Biochemist: The target is a universal stress protein from a Rubrobacteraceae bacterium: MSDFPAKILVATDGSEDAMLAARTAISLVHDTGAELHIVHVGPKHVYPPPTAGPTPPTGTDQELRQEAQGVLDWQVNEIKKAGGEITKAHLRMGRPSEEILHLSEEITAGLIVVGNQGLGRGFSRMRRFLMGSVSEKVSRYARCSVMVVRRDLYERPPT

The starting nanobody, numbered sequentially, is: EVQLVESGGGLVQTGDSLRLSCAASGSIGLILISAWFRQAPGKQRELVARVEVYGGTDYADFAKVRFTISRDTAKQTVYLQMSSLRPEDTAVYYCAVRVPLGSYWGQGTQVTVSS

A model of the two together, with the target as the first chain:
Amino acid sequence: MSDFPAKILVATDGSEDAMLAARTAISLVHDTGAELHIVHVGPKHVYPPPTAGPTPPTGTDQELRQEAQGVLDWQVNEIKKAGGEITKAHLRMGRPSEEILHLSEEITAGLIVVGNQGLGRGFSRMRRFLMGSVSEKVSRYARCSVMVVRRDLYERPPT
Amino acid sequence: EVQLVESGGGLVQTGDSLRLSCAASGSIGLILISAWFRQAPGKQRELVARVEVYGGTDYADFAKVRFTISRDTAKQTVYLQMSSLRPEDTAVYYCAVRVPLGSYWGQGTQVTVSS
């Protein structure tokens, strides 16, 4: 009890694995009384070169933030429906692994909980994925413990 | 109960363009991925294109140049613009939507490209 981290940070992108991570964190909080923090990281536009490189971003910064808030709000609602009490929900804009790591240090999280893979798993041309890039980078560079939550393969069409 | 409804299929000639649409019959909630698949007779169903919640796209090699996936988030609608159609594009085209806890699939729309 007293050895368990006081603050748990769950990262979500709305994926199935992120939802499983959230459910695991709810159980841990219920058993330990830890604070439950949730983060969603939405994408941030960078200024394109004047005449070279990719086309301009298709959405405004405001539109991207609004979409990101929607993902976070959805996840917050699902946690509440599952009986979780959220201490704080955080919206960040930027690179997911970087923002998750920065936030974990800002709040002094003792545990980060992430899904194994993000959105890239759904409807993929690849049948199998190993650990996603966000979960891999968070696990490698976090200054606290990281839990990577996995799911069954039954959600994929057989080949 | 939510249904995905495809439209825009039909019979066209080689070189023609065609726009497929897929709309939800009710509120799906949070859509994470929208996708188009196709299945020609006697072949496996294959991904044509997908678009993620923030607009990231992925295309099959045969589709990269000639097809464009897009979506209208407010209308819960996904589109597939097909250009320079060829007889080998003849297939049933299926719309699919991934939500956090599962997927929805349309019934498919036939696209037939004649010589």
């Amino acid at each position: 009890m007293s050895d368990f981290p006081a603050k748990i940070l769950v990262a979500t992108d709305g994926s199935e694995d992120a939802m499983l991570a959230a459910r695991t964190a709810i159980s841990l909080v219920h058993d330990t009384g830890a604070e439950l923090h949730i983060v969603h990281v939405g994408p941030k536009h960078v200024y394109p070169p004047p005449t070279a490189g990719p086309t301009p971003p298709t959405g405004t910064d405001q539109e991207l933030r609004q979409e990101a808030q929607g993902v976070l709000d959805w996840q917050v609602n699902e946690i509440k429906k599952a009986g979780g009490e959220i201490t704080k929900a955080h919206l960040r804009m930027g690179r997911p692994s970087e923002e998750i790591l920065h936030l974990s240090e800002e709040i002094t999280a003792g545990l980060i909980v992430v899904g194994n893979q993000g959105l890239g798993r759904g409807f993929s041309r690849m049948r199998r994925f190993l650990m996603g890039s966000v979960s891999e980078k968070v696990s490698r560079y976090a200054r606290c413990s990281v839990m990577v939550v996995r799911r069954d393969l039954y959600e994929r069409p057989p080949t | 109960e939510v249904q995905l409804v495809e439209s825009g299929g039909g019979l066209v000639q080689t070189g023609d363009s065609l726009r497929l649409s897929c709309a939800a019959s009710g509120s799906i909630g949070l859509i994470l991925i929208s996708a188009w698949f196709r299945q020609a007779p006697g072949k496996q169903r294959e991904l044509v294109a997908r678009v993620e919640v923030y607009g990231g796209t992925d295309y099959a090699d045969f589709a990269k140049v000639r097809f464009t996936i897009s979506r209208d988030t407010a209308k819960q609608t996904v589109y597939l613009q097909m250009s320079s159609l060829r007889p080998e594009d003849t297939a049933v085209y299926y719309c699919a939507v991934r939500v956090p806890l599962g997927s929805y699939w349309g019934q498919g729309t036939q696209v037939t490209v004649s010589s």

Structural biologist: All structures and outcomes here come from prediction, and no affinity is measured.

Biochemist: The first trial makes V53L and Y54I in the nanobody's CDR2, and R98K in CDR3. What happens?

Structural biologist: It scores below the start. The changes keep hydrophobicity and charge while removing an aromatic ring, but neither design has a reliable pose, so contacts cannot explain the loss.

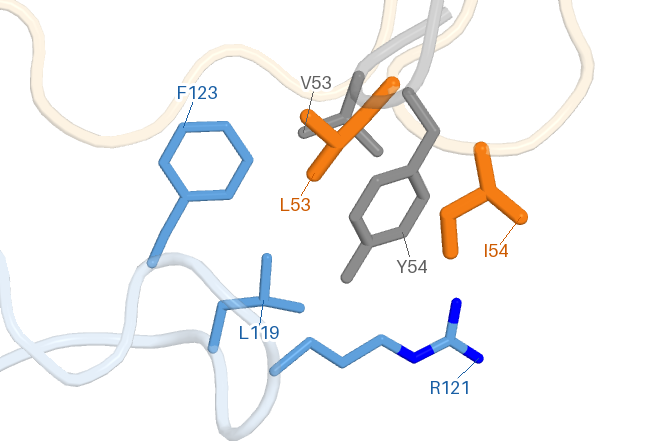
Y54I and V53L near target L119, R121 and F123, with the old binder laid onto the new pose; old side chains are gray, new ones orange and target residues blue. The close-ups each come from a single predicted structure, whose polar contacts are dashed; the text goes by what most predictions agree on, which may be fewer bonds.

Biochemist: What about L30E and A35P in CDR1, with R98Q and G102E in CDR3?

Structural biologist: Computed binding goes down. The binder becomes more negative and gains a backbone-restricting proline, but its placement stays uncertain.

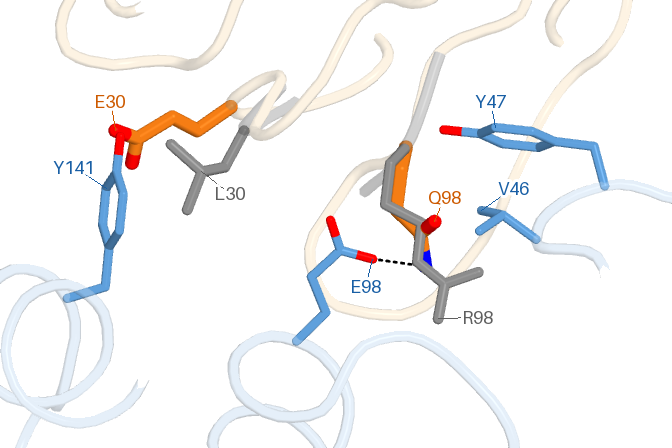
R98Q and L30E with target V46, Y47, E98 and Y141, the old binder overlaid on the new pose.

Biochemist: And L30T alone?

Structural biologist: That is expected to hurt. Threonine is smaller and more polar, so this position may prefer a hydrophobic side chain, though no dependable pose confirms it.

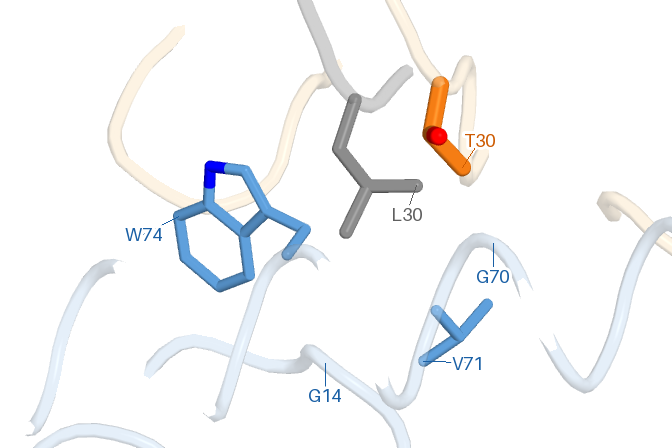
L30T beside target G14, G70, V71 and W74.

Biochemist: Next come I33V, D58E, A96S and L101Y, across all three loops.

Structural biologist: They give a predicted loss, and without trustworthy contacts I cannot assign it to any one change.

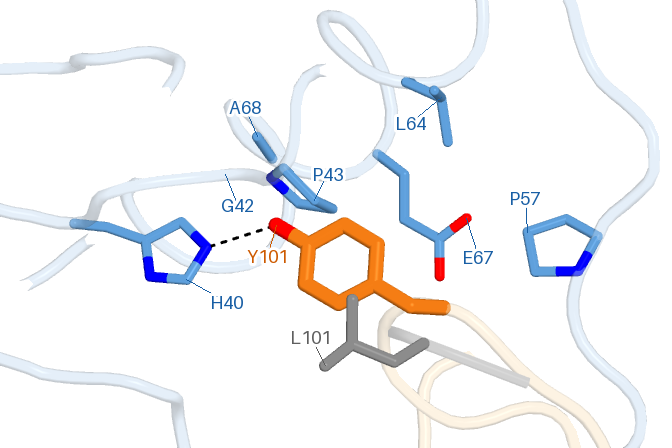
L101Y near target H40, P43, L64 and E67, the old binder overlaid on the new pose.

Biochemist: How does P100L in CDR3 fare?

Structural biologist: It is inferior by the score. Leucine frees the backbone and adds bulk, but the pose remains too uncertain to say which matters.

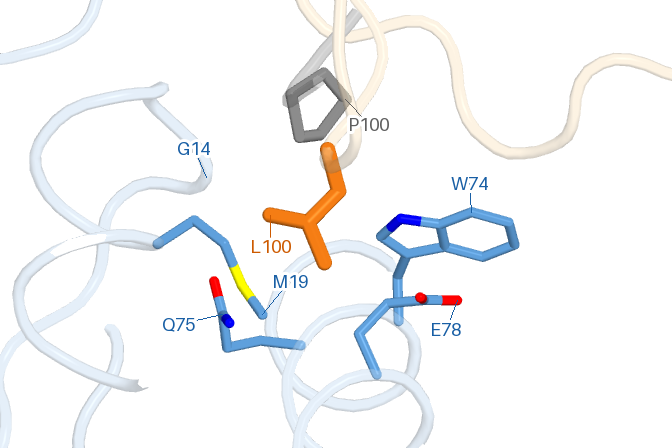
P100L with target M19, W74, Q75 and E78.

Biochemist: Suppose CDR1 takes L32E and I33V, and CDR3 takes S103D.

Structural biologist: Computed binding falls. Two new carboxylates would be costly to bury, although no firm pose shows where they lie.

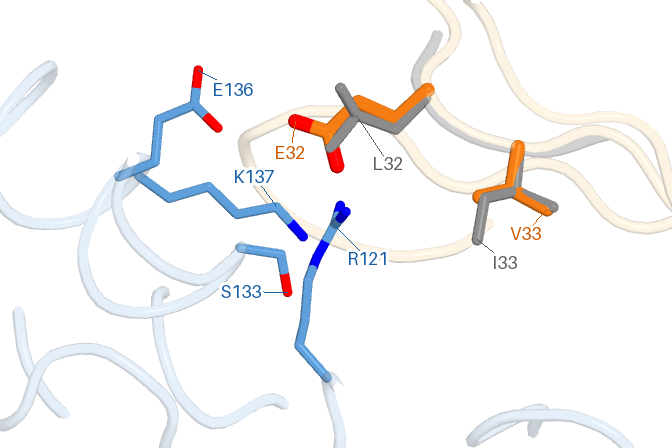
L32E and I33V near target R121, E136 and K137, the old binder overlaid on the new pose.

Biochemist: What of L30S, I33L, Y54F and P100T?

Structural biologist: The set scores below the start. Position 30 turns polar and 54 loses its hydroxyl, with no settled interface to explain the result.

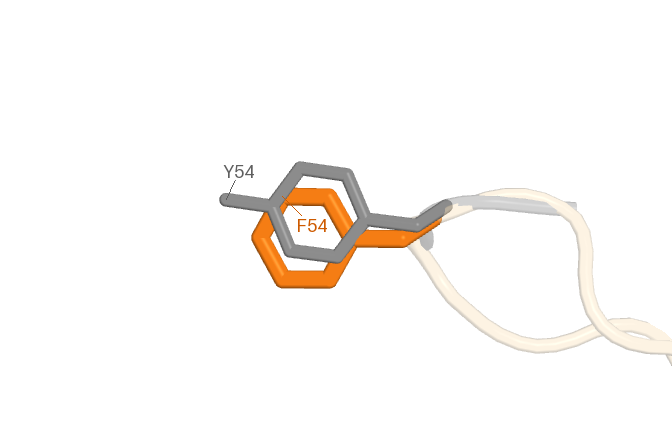
Y54F, with the old binder overlaid on the new pose and no target residue close enough to draw.

Biochemist: And Y54S by itself?

Structural biologist: A predicted loss. Serine keeps a hydroxyl but drops the ring, hinting that the ring is useful, though docking is still unresolved.

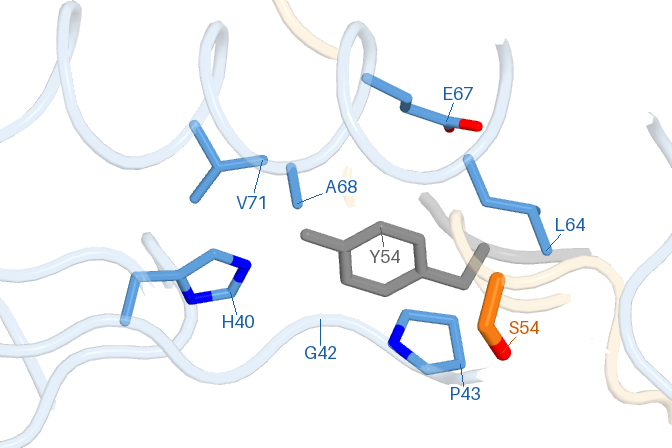
Y54S among target H40, P43, L64, E67 and A68.

Biochemist: Now R50Y and E52I in CDR2, with P100L and S103W in CDR3?

Structural biologist: These are expected to hurt. Trading charges for hydrophobic bulk yields no convincing pose, and the start remains the best design so far.

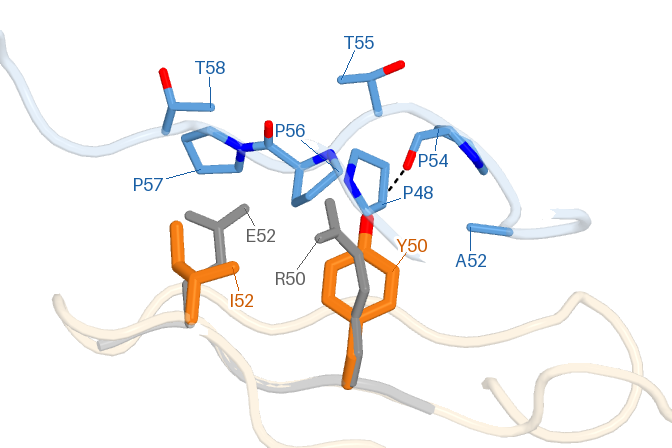
R50Y and E52I near target P48, P54 and T55, the old binder overlaid on the new pose.

Biochemist: What does G29S do in CDR1?

Structural biologist: Computed binding goes up, and the change is kept. A credible pose emerges, with S29 just brushing target W74. So light a contact explains little; serine may instead steady the loop, being less flexible than glycine.

In this pose, binder L30 rests on target V71 and W74, and binder L32 on target G14 and L119. The binder's A96, R98 and S103 gather around target F123, while R98 also forms a salt bridge to target E16.

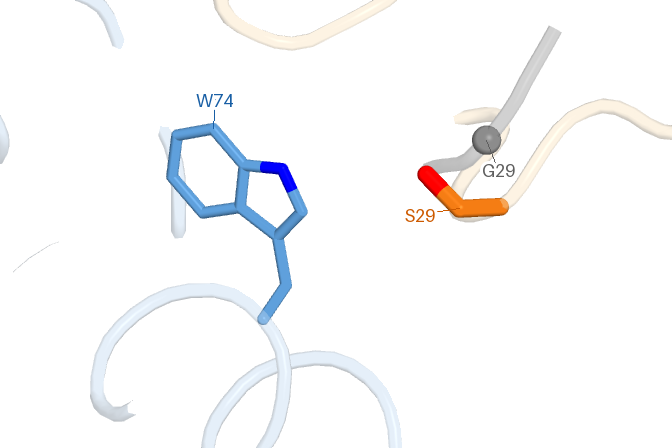
G29S next to target W74.

Biochemist: On that design, how do A96S, V97Q, L101N and S103I in CDR3 perform?

Structural biologist: They score below the best design so far, and the pose becomes unreliable. Positions 96, 97 and 103 had met target F123, and 101 had grazed target M19. Three changes add polarity, which probably suits those greasy partners poorly.

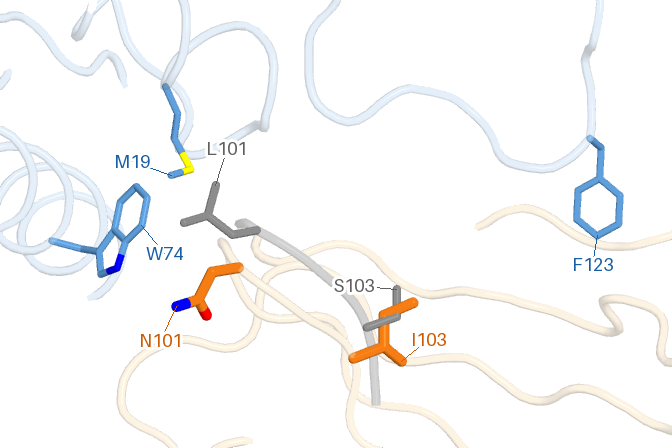
L101N and S103I with target M19, W74 and F123.

Biochemist: Then S29G, E52D, G56S and R98S?

Structural biologist: A large predicted loss, with no clear pose left. The helpful serine at 29 is gone, and S98 can supply neither arginine's charge for target E16 nor its long chain for target F123. Binder E52 had only skimmed target G120, and G56 had no stable partner. I suspect 29 and 98, but neither is isolated here.

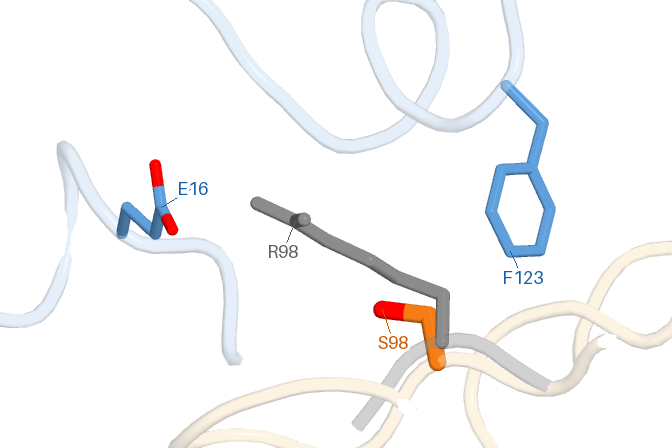
R98S with target E16 and F123, the variant overlaid on the earlier design's pose.

Biochemist: What follows from L30Y, L32V and A96P?

Structural biologist: Computed binding drops sharply, and the placement becomes doubtful. All three sites had packed against the target. Tyrosine may crowd its V71 and W74, valine may fall short of its G14 and L119, and proline may distort the backbone beside its F123.

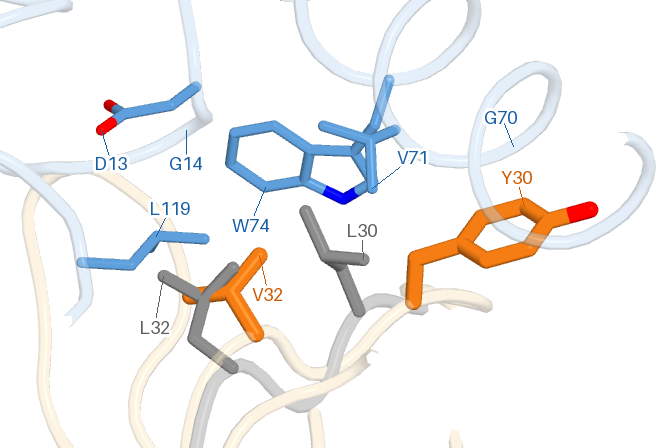
L30Y and L32V near target G14, V71, W74 and L119.

Biochemist: And L32V with G55S in CDR2 and S103D?

Structural biologist: Far inferior by the score, again without a dependable pose. Position 32 is shortened once more, and 103 becomes charged where it had lain against the ring of target F123. Either could be costly. Binder G55 had only brushed target T58.

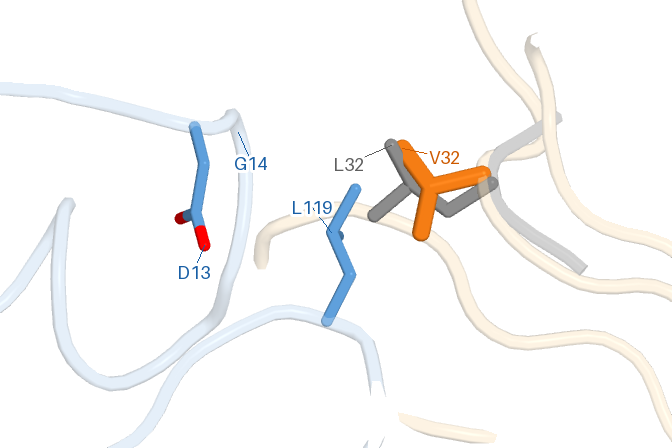
L32V beside target D13, G14 and L119.

Biochemist: How about G56R in CDR2, with R98K and P100G?

Structural biologist: A predicted gain, and all three carry forward. Binder R56 reaches target Y47, where glycine had no lasting contact. K98 keeps the salt bridge to target E16 and the packing on F123, and adds G122. G100 only grazes target W74, which proline had pressed against.

Elsewhere, binder R50 packs on target G120 and hydrogen-bonds to the backbone of L119, and binder E52 settles against L119. Binder L30 and L32 lose their packing on target W74 and L119, respectively. The new CDR2 contacts may outweigh those losses, but no single change can take the credit.

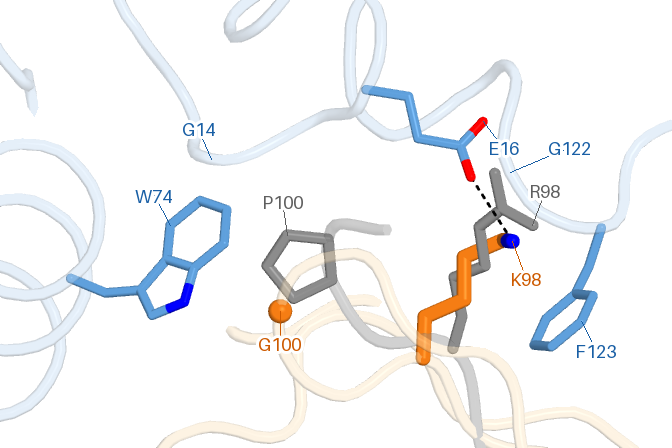
R98K and P100G with target E16, W74, G122 and F123.

Biochemist: What does E52W alone do?

Structural biologist: It scores far below the best design so far. Glutamate had packed on target L119 and hydrogen-bonded to the backbone of G120. With tryptophan no reliable pose survives, suggesting that the ring is too bulky here.

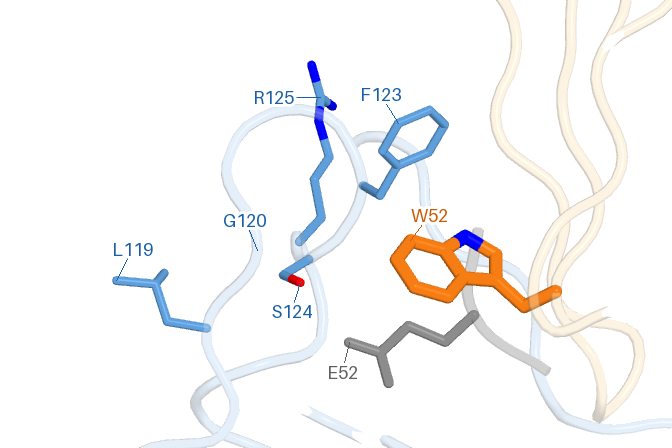
E52W near target L119, G120, F123 and R125.

Biochemist: And L32I, E52Y and R56S together?

Structural biologist: They are expected to hurt badly, although a pose holds. Binder I32 shifts from target G14 to L119. Y52 lies against target P54, L119 and G120 without the former hydrogen bond, and S56 trades target Y47 for a hydrogen bond to the backbone of T55.

Meanwhile, binder I33 loses its packing on target L119, and binder R50 loses its hold on L119 and G120. Perhaps the tyrosine displaces these neighbours, so its own new contacts come at a price.

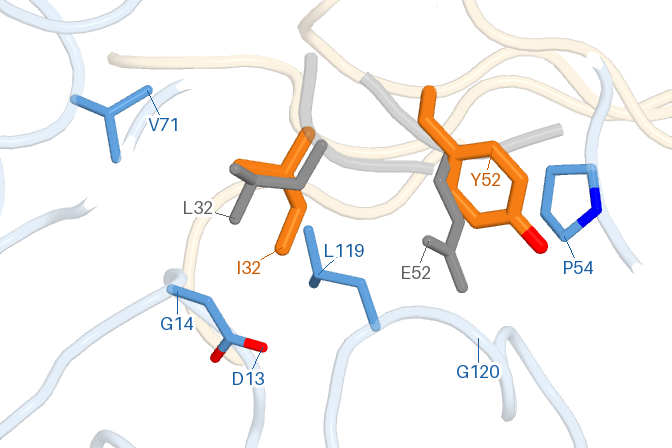
E52Y and L32I with target G14, P54, L119 and G120.

Biochemist: What happens with L30I, E52D, V97Y and G102T?

Structural biologist: Computed binding rises greatly, and all four are kept. Binder I30 covers target W74 as well as V71. The shorter D52 has no steady contact, Y97 merely skims target F123 as valine did, and position 102 still has no regular partner.

Binder L32 regains target L119, and binder V53 meets target V71. R50 moves its backbone hydrogen bond from target L119 to G120, while K98 loses its packing on target G122. Better hydrophobic seating may explain the gain, but the changes are not separated, and E52D also appeared in a large predicted loss.

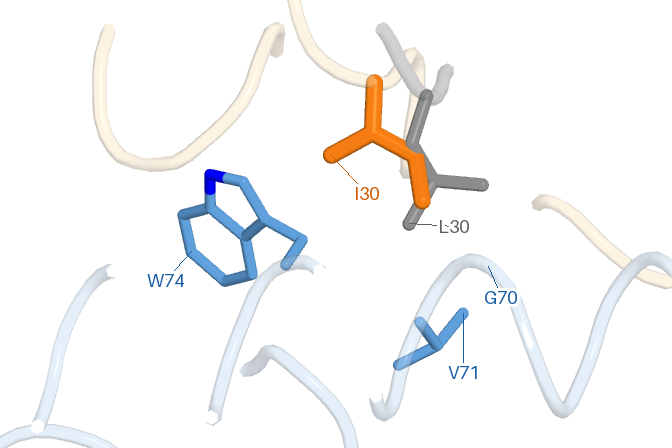
L30I against target G70, V71 and W74.

Biochemist: Which design is best overall?

Structural biologist: That one, which scores far above the start and has a confidently modelled interface. It carries G29S, L30I, E52D, G56R, V97Y, R98K, P100G and G102T: EVQLVESGGGLVQTGDSLRLSCAASGSISIILISAWFRQAPGKQRELVARVDVYGRTDYADFAKVRFTISRDTAKQTVYLQMSSLRPEDTAVYYCAYKVGLTSYWGQGTQVTVSS

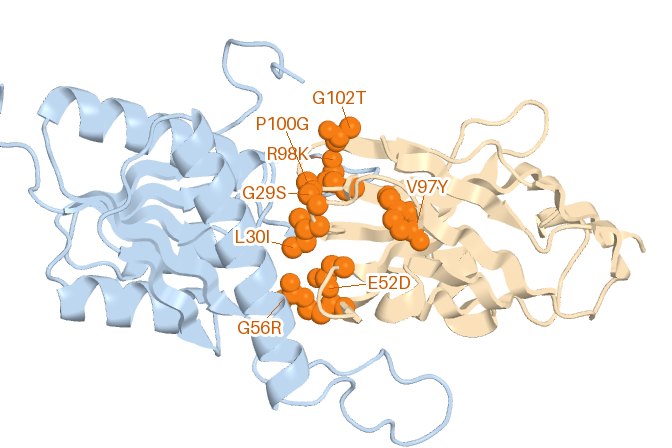
The whole final complex, with the target pale blue, the binder pale orange and side chains that differ from the start as orange spheres.

Biochemist: So what does this target want from a binder?

Structural biologist: The predictions favor an uncharged pocket around target F123, formed by binder I33, A35, A96, S103, the chain of K98, and framework F37 and W105. They favor aliphatic side chains at binder 30 for target V71 and W74, at 32 for G14 and L119, at 53 for E67 and V71, and at 101 for E16, M19 and W74. Serine is preferred to glycine at 29.

A long, positive residue at 98 pairs with target E16, and binder R50 bonds to the backbone of target G120. Binder Y54 hydrogen-bonds to target H40 and lies against G42, P43, L64, E67 and A68, while binder R56 and Y59 rest on target V46 and P49.

The predictions argue against tryptophan at 52, threonine at 30, serine at 54 and leucine at 100, each tried alone. Less certainly, since these came with other changes, they disfavor tyrosine at 52, shortening L32, removing the charge at 98 and placing an acid beside target F123.